Student: The target is an FMN-binding flavin reductase domain protein from Micromonosporaceae.

Target sequence: MTTSPWPPRPIPGDTTADRPHLPMRPLWGCDTCRAEWPCPAARAALLVEYRDNLVALRVYLSALMTEADPQLSKVNKATDLYRRFISWA

Starting nanobody, numbered sequentially along the chain: EVQLVESGGGLVQAGGSLRLSCAASGFTFSSSNMGWYRQAPGKQRVVVASISSSGGTLYPDSVKGRFTISRDNAKNTVYLQMNSLKPEDTAVYYCAKLHPIREEEIHWGQGTQVTVSS

Structure prediction before any mutation:
């Protein structure tokens, strides 16, 4: 497996100990709570993990938004992706 | 070799129901995310349901509440229950093996035709 150019995935401690809040492609719902990802729990965990490096968080989220755009466009869910993925960070 | 074989398609009146099945082999089914896609004539193939290895399910708004994806890991089979069918659901339905995070390759079955008459 080639090394990802993106920041590391959220660590297991980002959420409850048992279930990290990760996106499930191609619909980009949270695998744990089923809300649109980034869900509130995922956002909170990411802000904690990246508290000392907000630029890295925004780079990571921008890469995810770029991947999600064509997938969500196919189901008419690509409206407001900047607000969904970036503006809260 | 990944093999996915869809079945259960057919002709049904609007308002009717169908249950699709997908028999899977050639990979570790229980650790794989699975999905159903459909392709209407002249249209792109689009996702209509996904199910994670942990059993979590997701649907686009166009089918939410009408379609239910499920899996039986003992039988290496994924299902799509389609209720309240509409003529716009007419398409070839494909079972798909998905990768959760890093692999962008989707493996497809041969498809099963669903035709909904008004």
């Amino acid at each position: 497996m080639t090394t990802s150019p993106w920041p590391p995935r959220p660590i297991p401690g980002d959420t409850t100990a048992d279930r990290p809040h990760l996106p499930m492609r191609p619909l980009w719902g949270c695998d744990t709570c089923r809300a649109e990802w980034p869900c509130p729990a995922a956002r909170a965990a990411l802000l904690v993990e990246y508290r000392d490096n907000l630029v890295a968080l925004r780079v990571y989220l921008s890469a995810l938004m770029t991947e999600a755009d064509p997938q969500l466009s196919k189901v008419n869910k690509a409206t407001d992706l900047y607000r969904r993925f970036i503006s809260w960070a | 070799e990944v093999q996915l074989v869809e079945s259960g398609g057919g002709l049904v009146q609007a308002g009717g129901s169908l249950r699709l099945s997908c028999a899977a082999s050639g990979f570790t089914f229980s650790s794989s995310n699975m999905g159903w896609y459909r392709q209407a004539p002249g249209k792109q193939r689009v996702v209509v349901a996904s199910i994670s290895s942990s059993g979590g399910t997701l649907y686009p708004d166009s089918v939410k509440g009408r379609f239910t994806i499920s899996r039986d890991n003992a039988k290496n089979t994924v299902y799509l229950q389609m209720n309240s069918l509409k003529p716009e659901d007419t398409a070839v339905y494909y079972c798909a093996k998905l990768h959760p995070i890093r692999e962008e390759e989707i493996h497809w079955g041969q498809g099963t035709q669903v035709t909904v008459s008004s």

Tutor: Every structure and outcome here comes from computation rather than measurement.

Student: Does the binder bind the target better with P100A+I101M?

Tutor: No, it is predicted to bind worse. Both original CDR3 residues graze target R25, and the variant cannot be placed reliably. Losing proline may loosen the loop, but this round cannot separate the two substitutions.

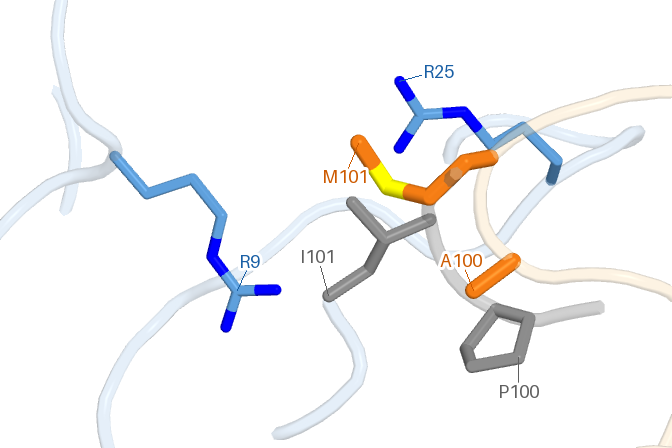
P100A+I101M overlaid on the earlier pose, with old side chains in gray, new ones in orange and target R9 and R25 in blue. In every panel, a dashed line is a polar contact in that particular model; a bond that most other predictions lack is treated as absent in the text.

Student: In which direction does L98V shift affinity?

Tutor: Downward; predicted affinity drops. L98 in CDR3 lightly touches target R25 and P26, and with valine no dependable pose emerges. The shorter side chain may fail to reach them.

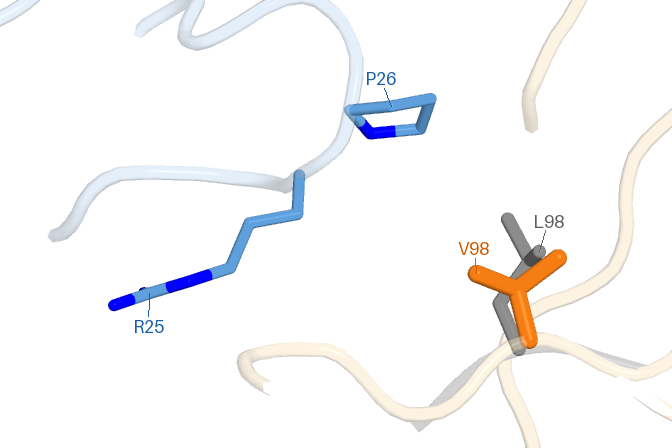
L98V overlaid on the earlier pose, with target R25 and P26.

Student: Does R102G improve binding?

Tutor: No, it makes modelled binding worse. R102 in CDR3 has no stable target contact, so lost contacts do not explain why the pose becomes uncertain. Glycine might make the loop too flexible.

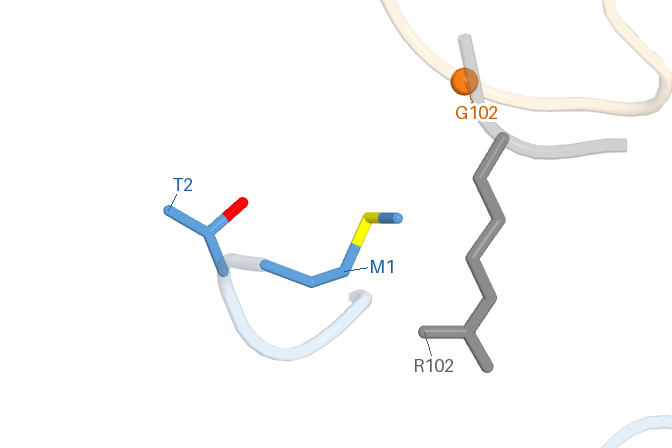
R102G overlaid on the earlier pose, with target M1 and T2.

Student: What happens to binding with G55W+L58I?

Tutor: It is expected to deteriorate. In CDR2, G55 skims target R34, while L58 rests against target M24, L27, G29 and R34. The variant has no trustworthy pose. Tryptophan's bulk or isoleucine's branch near the backbone could spoil that fit.

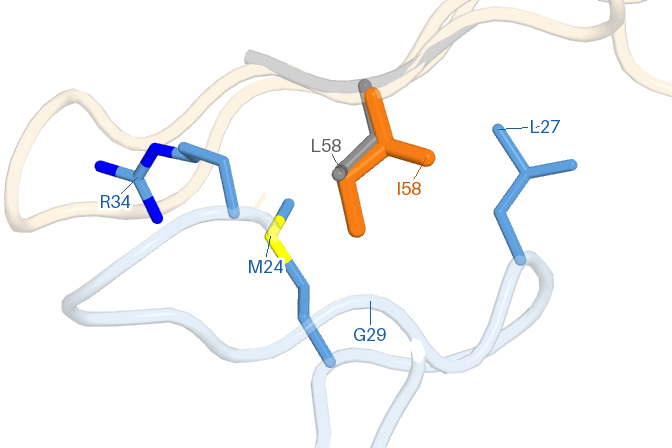
L58I overlaid on the earlier pose, with target M24, L27, G29 and R34.

Student: Does the binder do better with I51W?

Tutor: No, the prediction is worse. I51 in CDR2 only brushes target M24, and the variant's placement is unclear. This position usually faces into the nanobody, where a large ring could distort the loop.

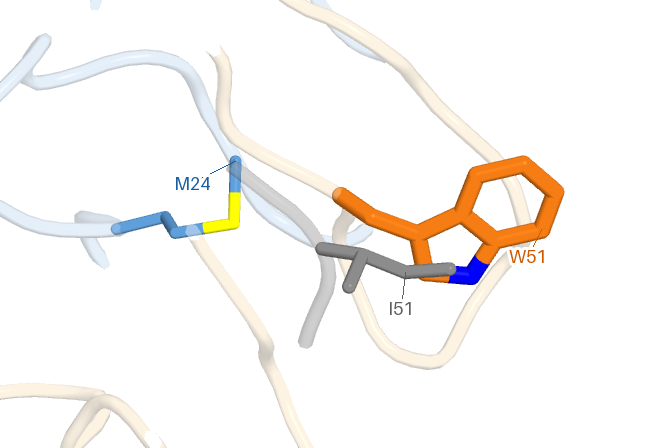
I51W with target M24.

Student: Which way does S50F+T57L move affinity?

Tutor: Downward, by prediction. In CDR2, S50 lightly meets target M24 and L27, and T57 grazes target R34. With both enlarged, no convincing pose appears. Crowding at either position is plausible.

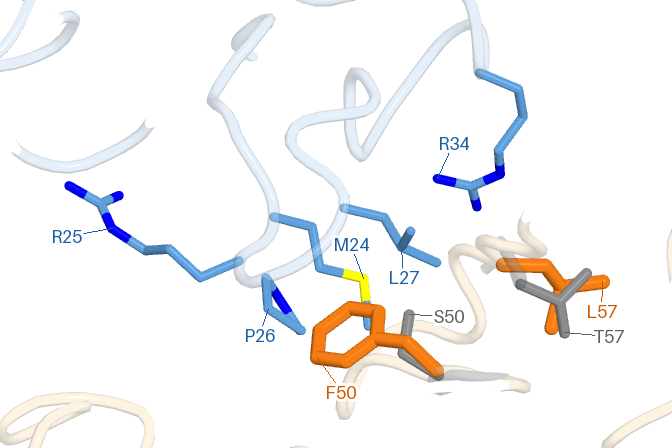
S50F+T57L overlaid on the earlier pose, with target M24, R25, P26, L27 and R34.

Student: Does T57A improve binding?

Tutor: Yes, predicted binding improves greatly, and this variant replaces the starting design as the incumbent. Alanine grazes target R34 just as threonine does, so contacts do not explain the gain. Perhaps a small, unbranched residue lets CDR2 settle and present neighboring L58 more favorably.

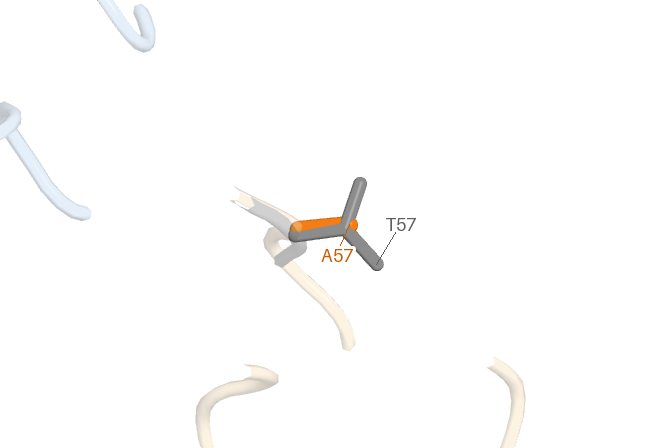
T57A, with no target residue near enough to draw.

Student: What happens when the incumbent also carries Y59L?

Tutor: Computed binding deteriorates sharply. Y59 in CDR2 has only a glancing contact with target L27, yet leucine leaves the pose unresolved. The aromatic ring may brace the binder's own structure next to L58.

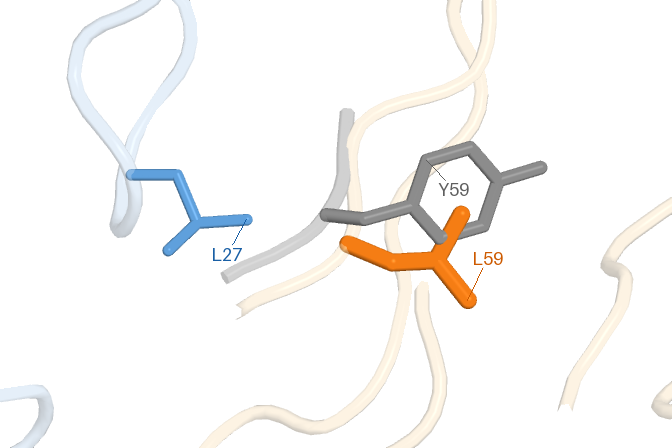
Y59L with target L27.

Student: Does the binder bind better with L58T?

Tutor: No, it is predicted to be far worse. Leucine lies against target M24, L27, G29 and R34, whereas threonine yields no reliable placement. A shorter side chain bearing a hydroxyl probably covers this largely nonpolar patch poorly.

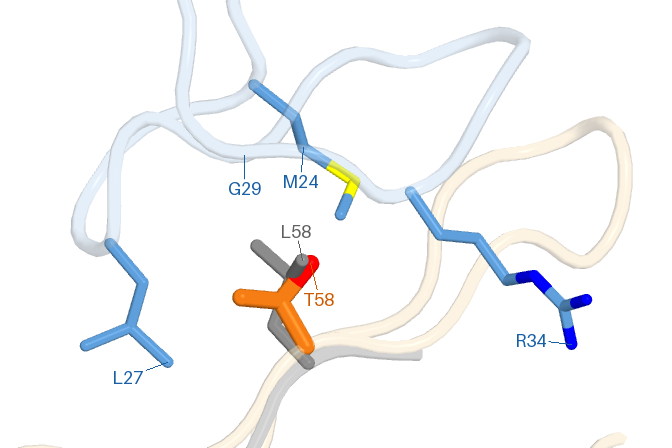
L58T with target M24, L27, G29 and R34.

Student: In which direction does S54R+I101Y shift affinity?

Tutor: Upward; predicted affinity rises, and both substitutions join T57A in the incumbent. In CDR2, S54 only brushes target R19 and D31. Arginine forms a salt bridge with D31 and a hydrogen bond to target T32, although it approaches the similarly charged R19. In CDR3, tyrosine keeps isoleucine's light contacts with target R25 and E67 and also reaches target S4 and P5. The charge pairing may help, but neither substitution can take sole credit.

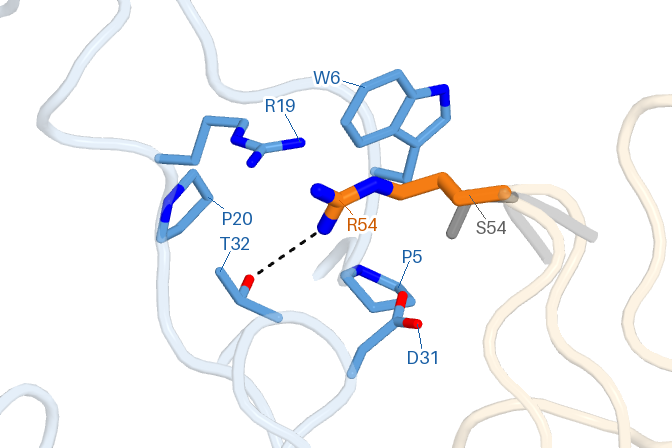
S54R with target R19, D31, T32 and nearby residues.

Student: Does S52R+L58M improve binding?

Tutor: No, it makes expected binding much worse. S52 in CDR2 sits against target M24 and hydrogen bonds to target D31, while L58 covers the adjoining nonpolar patch. The variant cannot be positioned with confidence. Arginine may be too big for serine's place, or flexible methionine may fit less snugly than leucine.

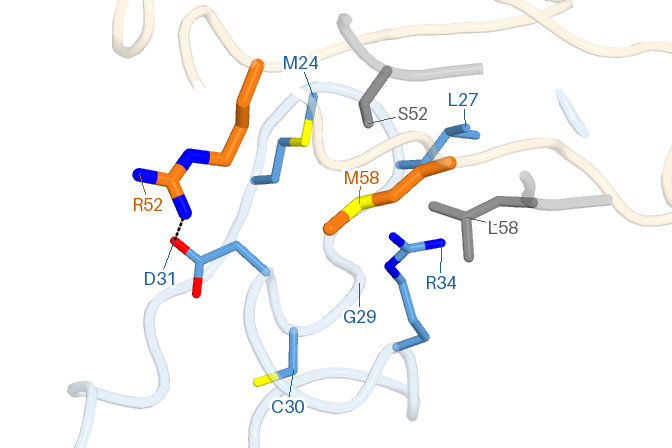
S52R+L58M with target M24, L27, G29, D31 and R34.

Student: What happens to binding with M34F+G56Y?

Tutor: It is predicted to deteriorate badly. Binder position 34, in CDR1, has no steady target contact either way. G56 in CDR2 skims target M24, D31 and R34, whereas tyrosine presses against target T32, C33 and R34, and the pose shifts. Binder Y37 gains packing with target P26, and binder R54 with target T32. However, target D31 loses its hydrogen bond from S52 and its salt bridge with R54, and L58 loses its packing against target M24. The new contacts apparently cannot repay those losses, though internal strain from M34F could also contribute.

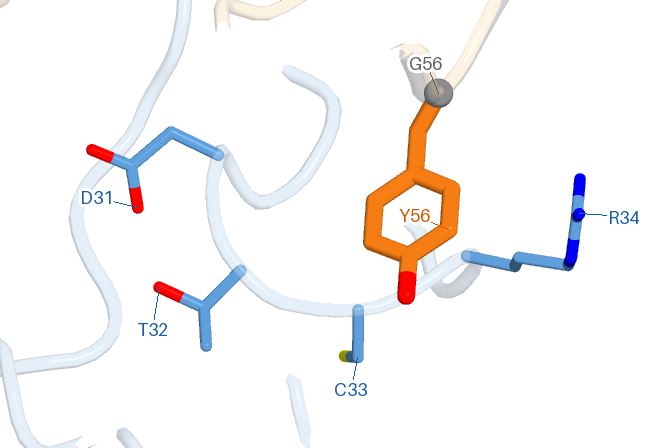
G56Y with target D31, T32, C33 and R34, the old binder overlaid on the new pose.

Student: Does the binder do better with R54Q+Y101L?

Tutor: No, far worse in the predictions. Neutral glutamine only grazes target R19, D31 and T32, giving up arginine's salt bridge and hydrogen bond. Leucine brushes target W6 and R25 but loses tyrosine's touches on target S4, P5 and E67. This suggests that the charge, the ring or both matter.

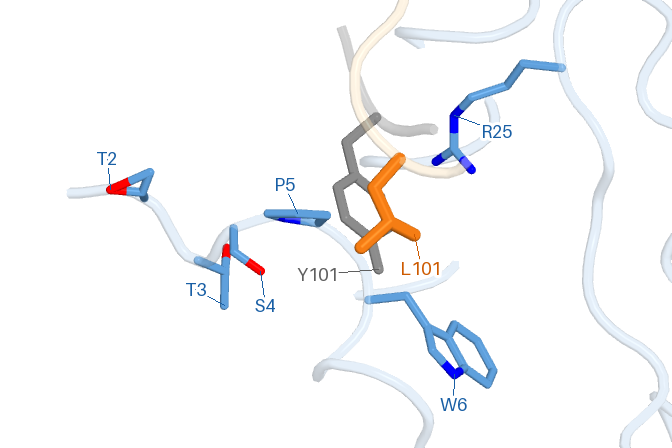
Y101L with target S4, P5, W6, R25 and nearby residues.

Student: Which way does Y59L move affinity on the present incumbent?

Tutor: Downward again; modelled affinity drops. This time there is a pose, in which leucine grazes target L27 as tyrosine does. The contacts leave the loss unexplained, which fits a structural role for the ring.

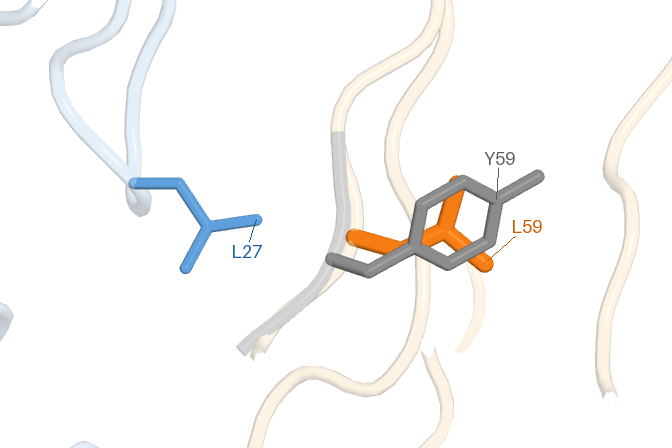
Y59L beside target L27.

Student: Does L98I+Y101M improve binding?

Tutor: No, it is predicted to be roughly neutral, so the incumbent stays. Isoleucine keeps leucine's light contacts with target R25 and P26. M101 exchanges tyrosine's glancing contacts for a backbone hydrogen bond to R25, which needs no particular side chain. Tyrosine therefore seems replaceable, although the substitutions could offset each other.

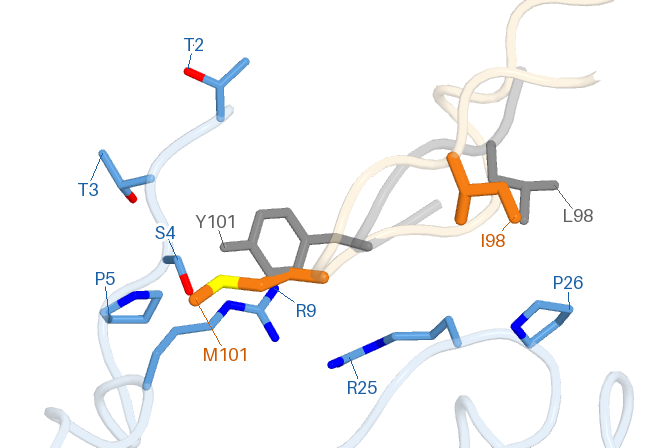
L98I+Y101M with target S4, P5, R25, P26 and nearby residues.

Student: What happens when the binder carries I106N?

Tutor: Predicted binding improves, and I106N enters the incumbent. Neither residue at this CDR3 position holds a target contact, but binder Q44, in the framework, now lies against target K74. The effect looks indirect, perhaps because polar asparagine changes how the loop sits.

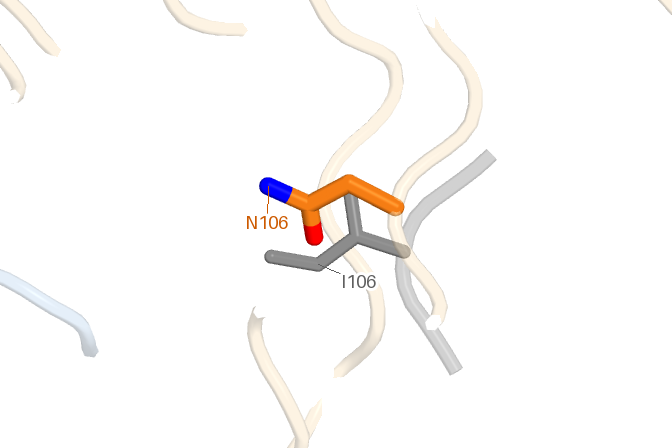
I106N, with no target residue near enough to draw.

Student: Does the binder bind better with L98A?

Tutor: No, it is expected to bind worse. L98 lightly touches target M24, R25 and P26. Alanine keeps none of this, and binder N33 loses its packing against M24. As with valine, the side chain may be too short to support this part of the interface.

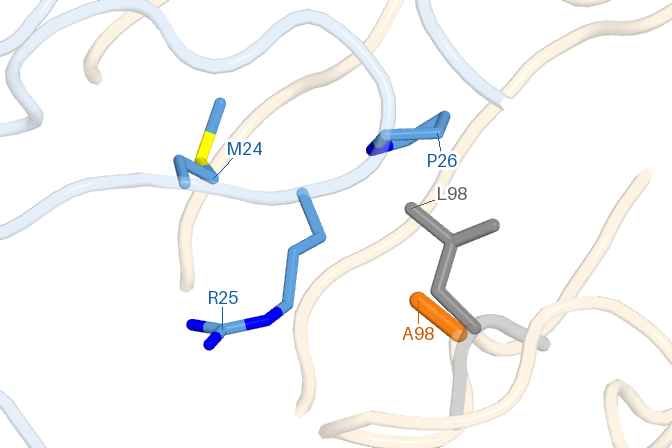
L98A with target M24, R25 and P26.

Student: Which design ranks best overall?

Tutor: The one carrying S54R+T57A+I101Y+I106N. It is predicted to bind far better than the start, with moderate confidence in its interface.

Its sequence is: EVQLVESGGGLVQAGGSLRLSCAASGFTFSSSNMGWYRQAPGKQRVVVASISSRGGALYPDSVKGRFTISRDNAKNTVYLQMNSLKPEDTAVYYCAKLHPYREEENHWGQGTQVTVSS

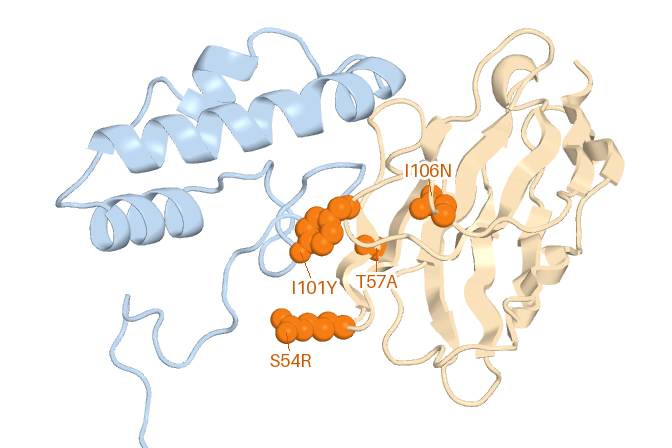
The whole final complex, with the target in pale blue, the binder in pale orange and side chains that differ from the start as orange spheres.

Student: What does this target want from a binder?

Tutor: The predictions favor nonpolar cover for the target loop around M24, P26 and L27. Binder L58 is central, joined by N33 on M24, V47 on P26 and L27, and P60 on L27 and target V75. Every variant replacing L58 ranks lower, though only threonine is tried alone.

Polar contacts surround that patch. Small binder S52 hydrogen bonds to target D31, while acidic binder D61 and E103 pair with target K77 and K74, respectively. Binder Q44 and V46 also rest against K74. No round changes these framework and acidic residues, so their importance is inferred from the pose.

The predictions also favor alanine at binder position 57, asparagine at 106, and R54 together with Y101, which ends up against target R25. In the final model R54 lies against target R19 without the earlier D31 salt bridge, so that pairing is uncertain.

They favor keeping the binder's aromatic Y59 and a leucine-sized side chain at 98, and avoiding tryptophan at 51 and glycine at 102. Added bulk at 50, 52, 55, 56 or 57 and loss of P100 also look unfavorable, though that evidence comes only from paired substitutions.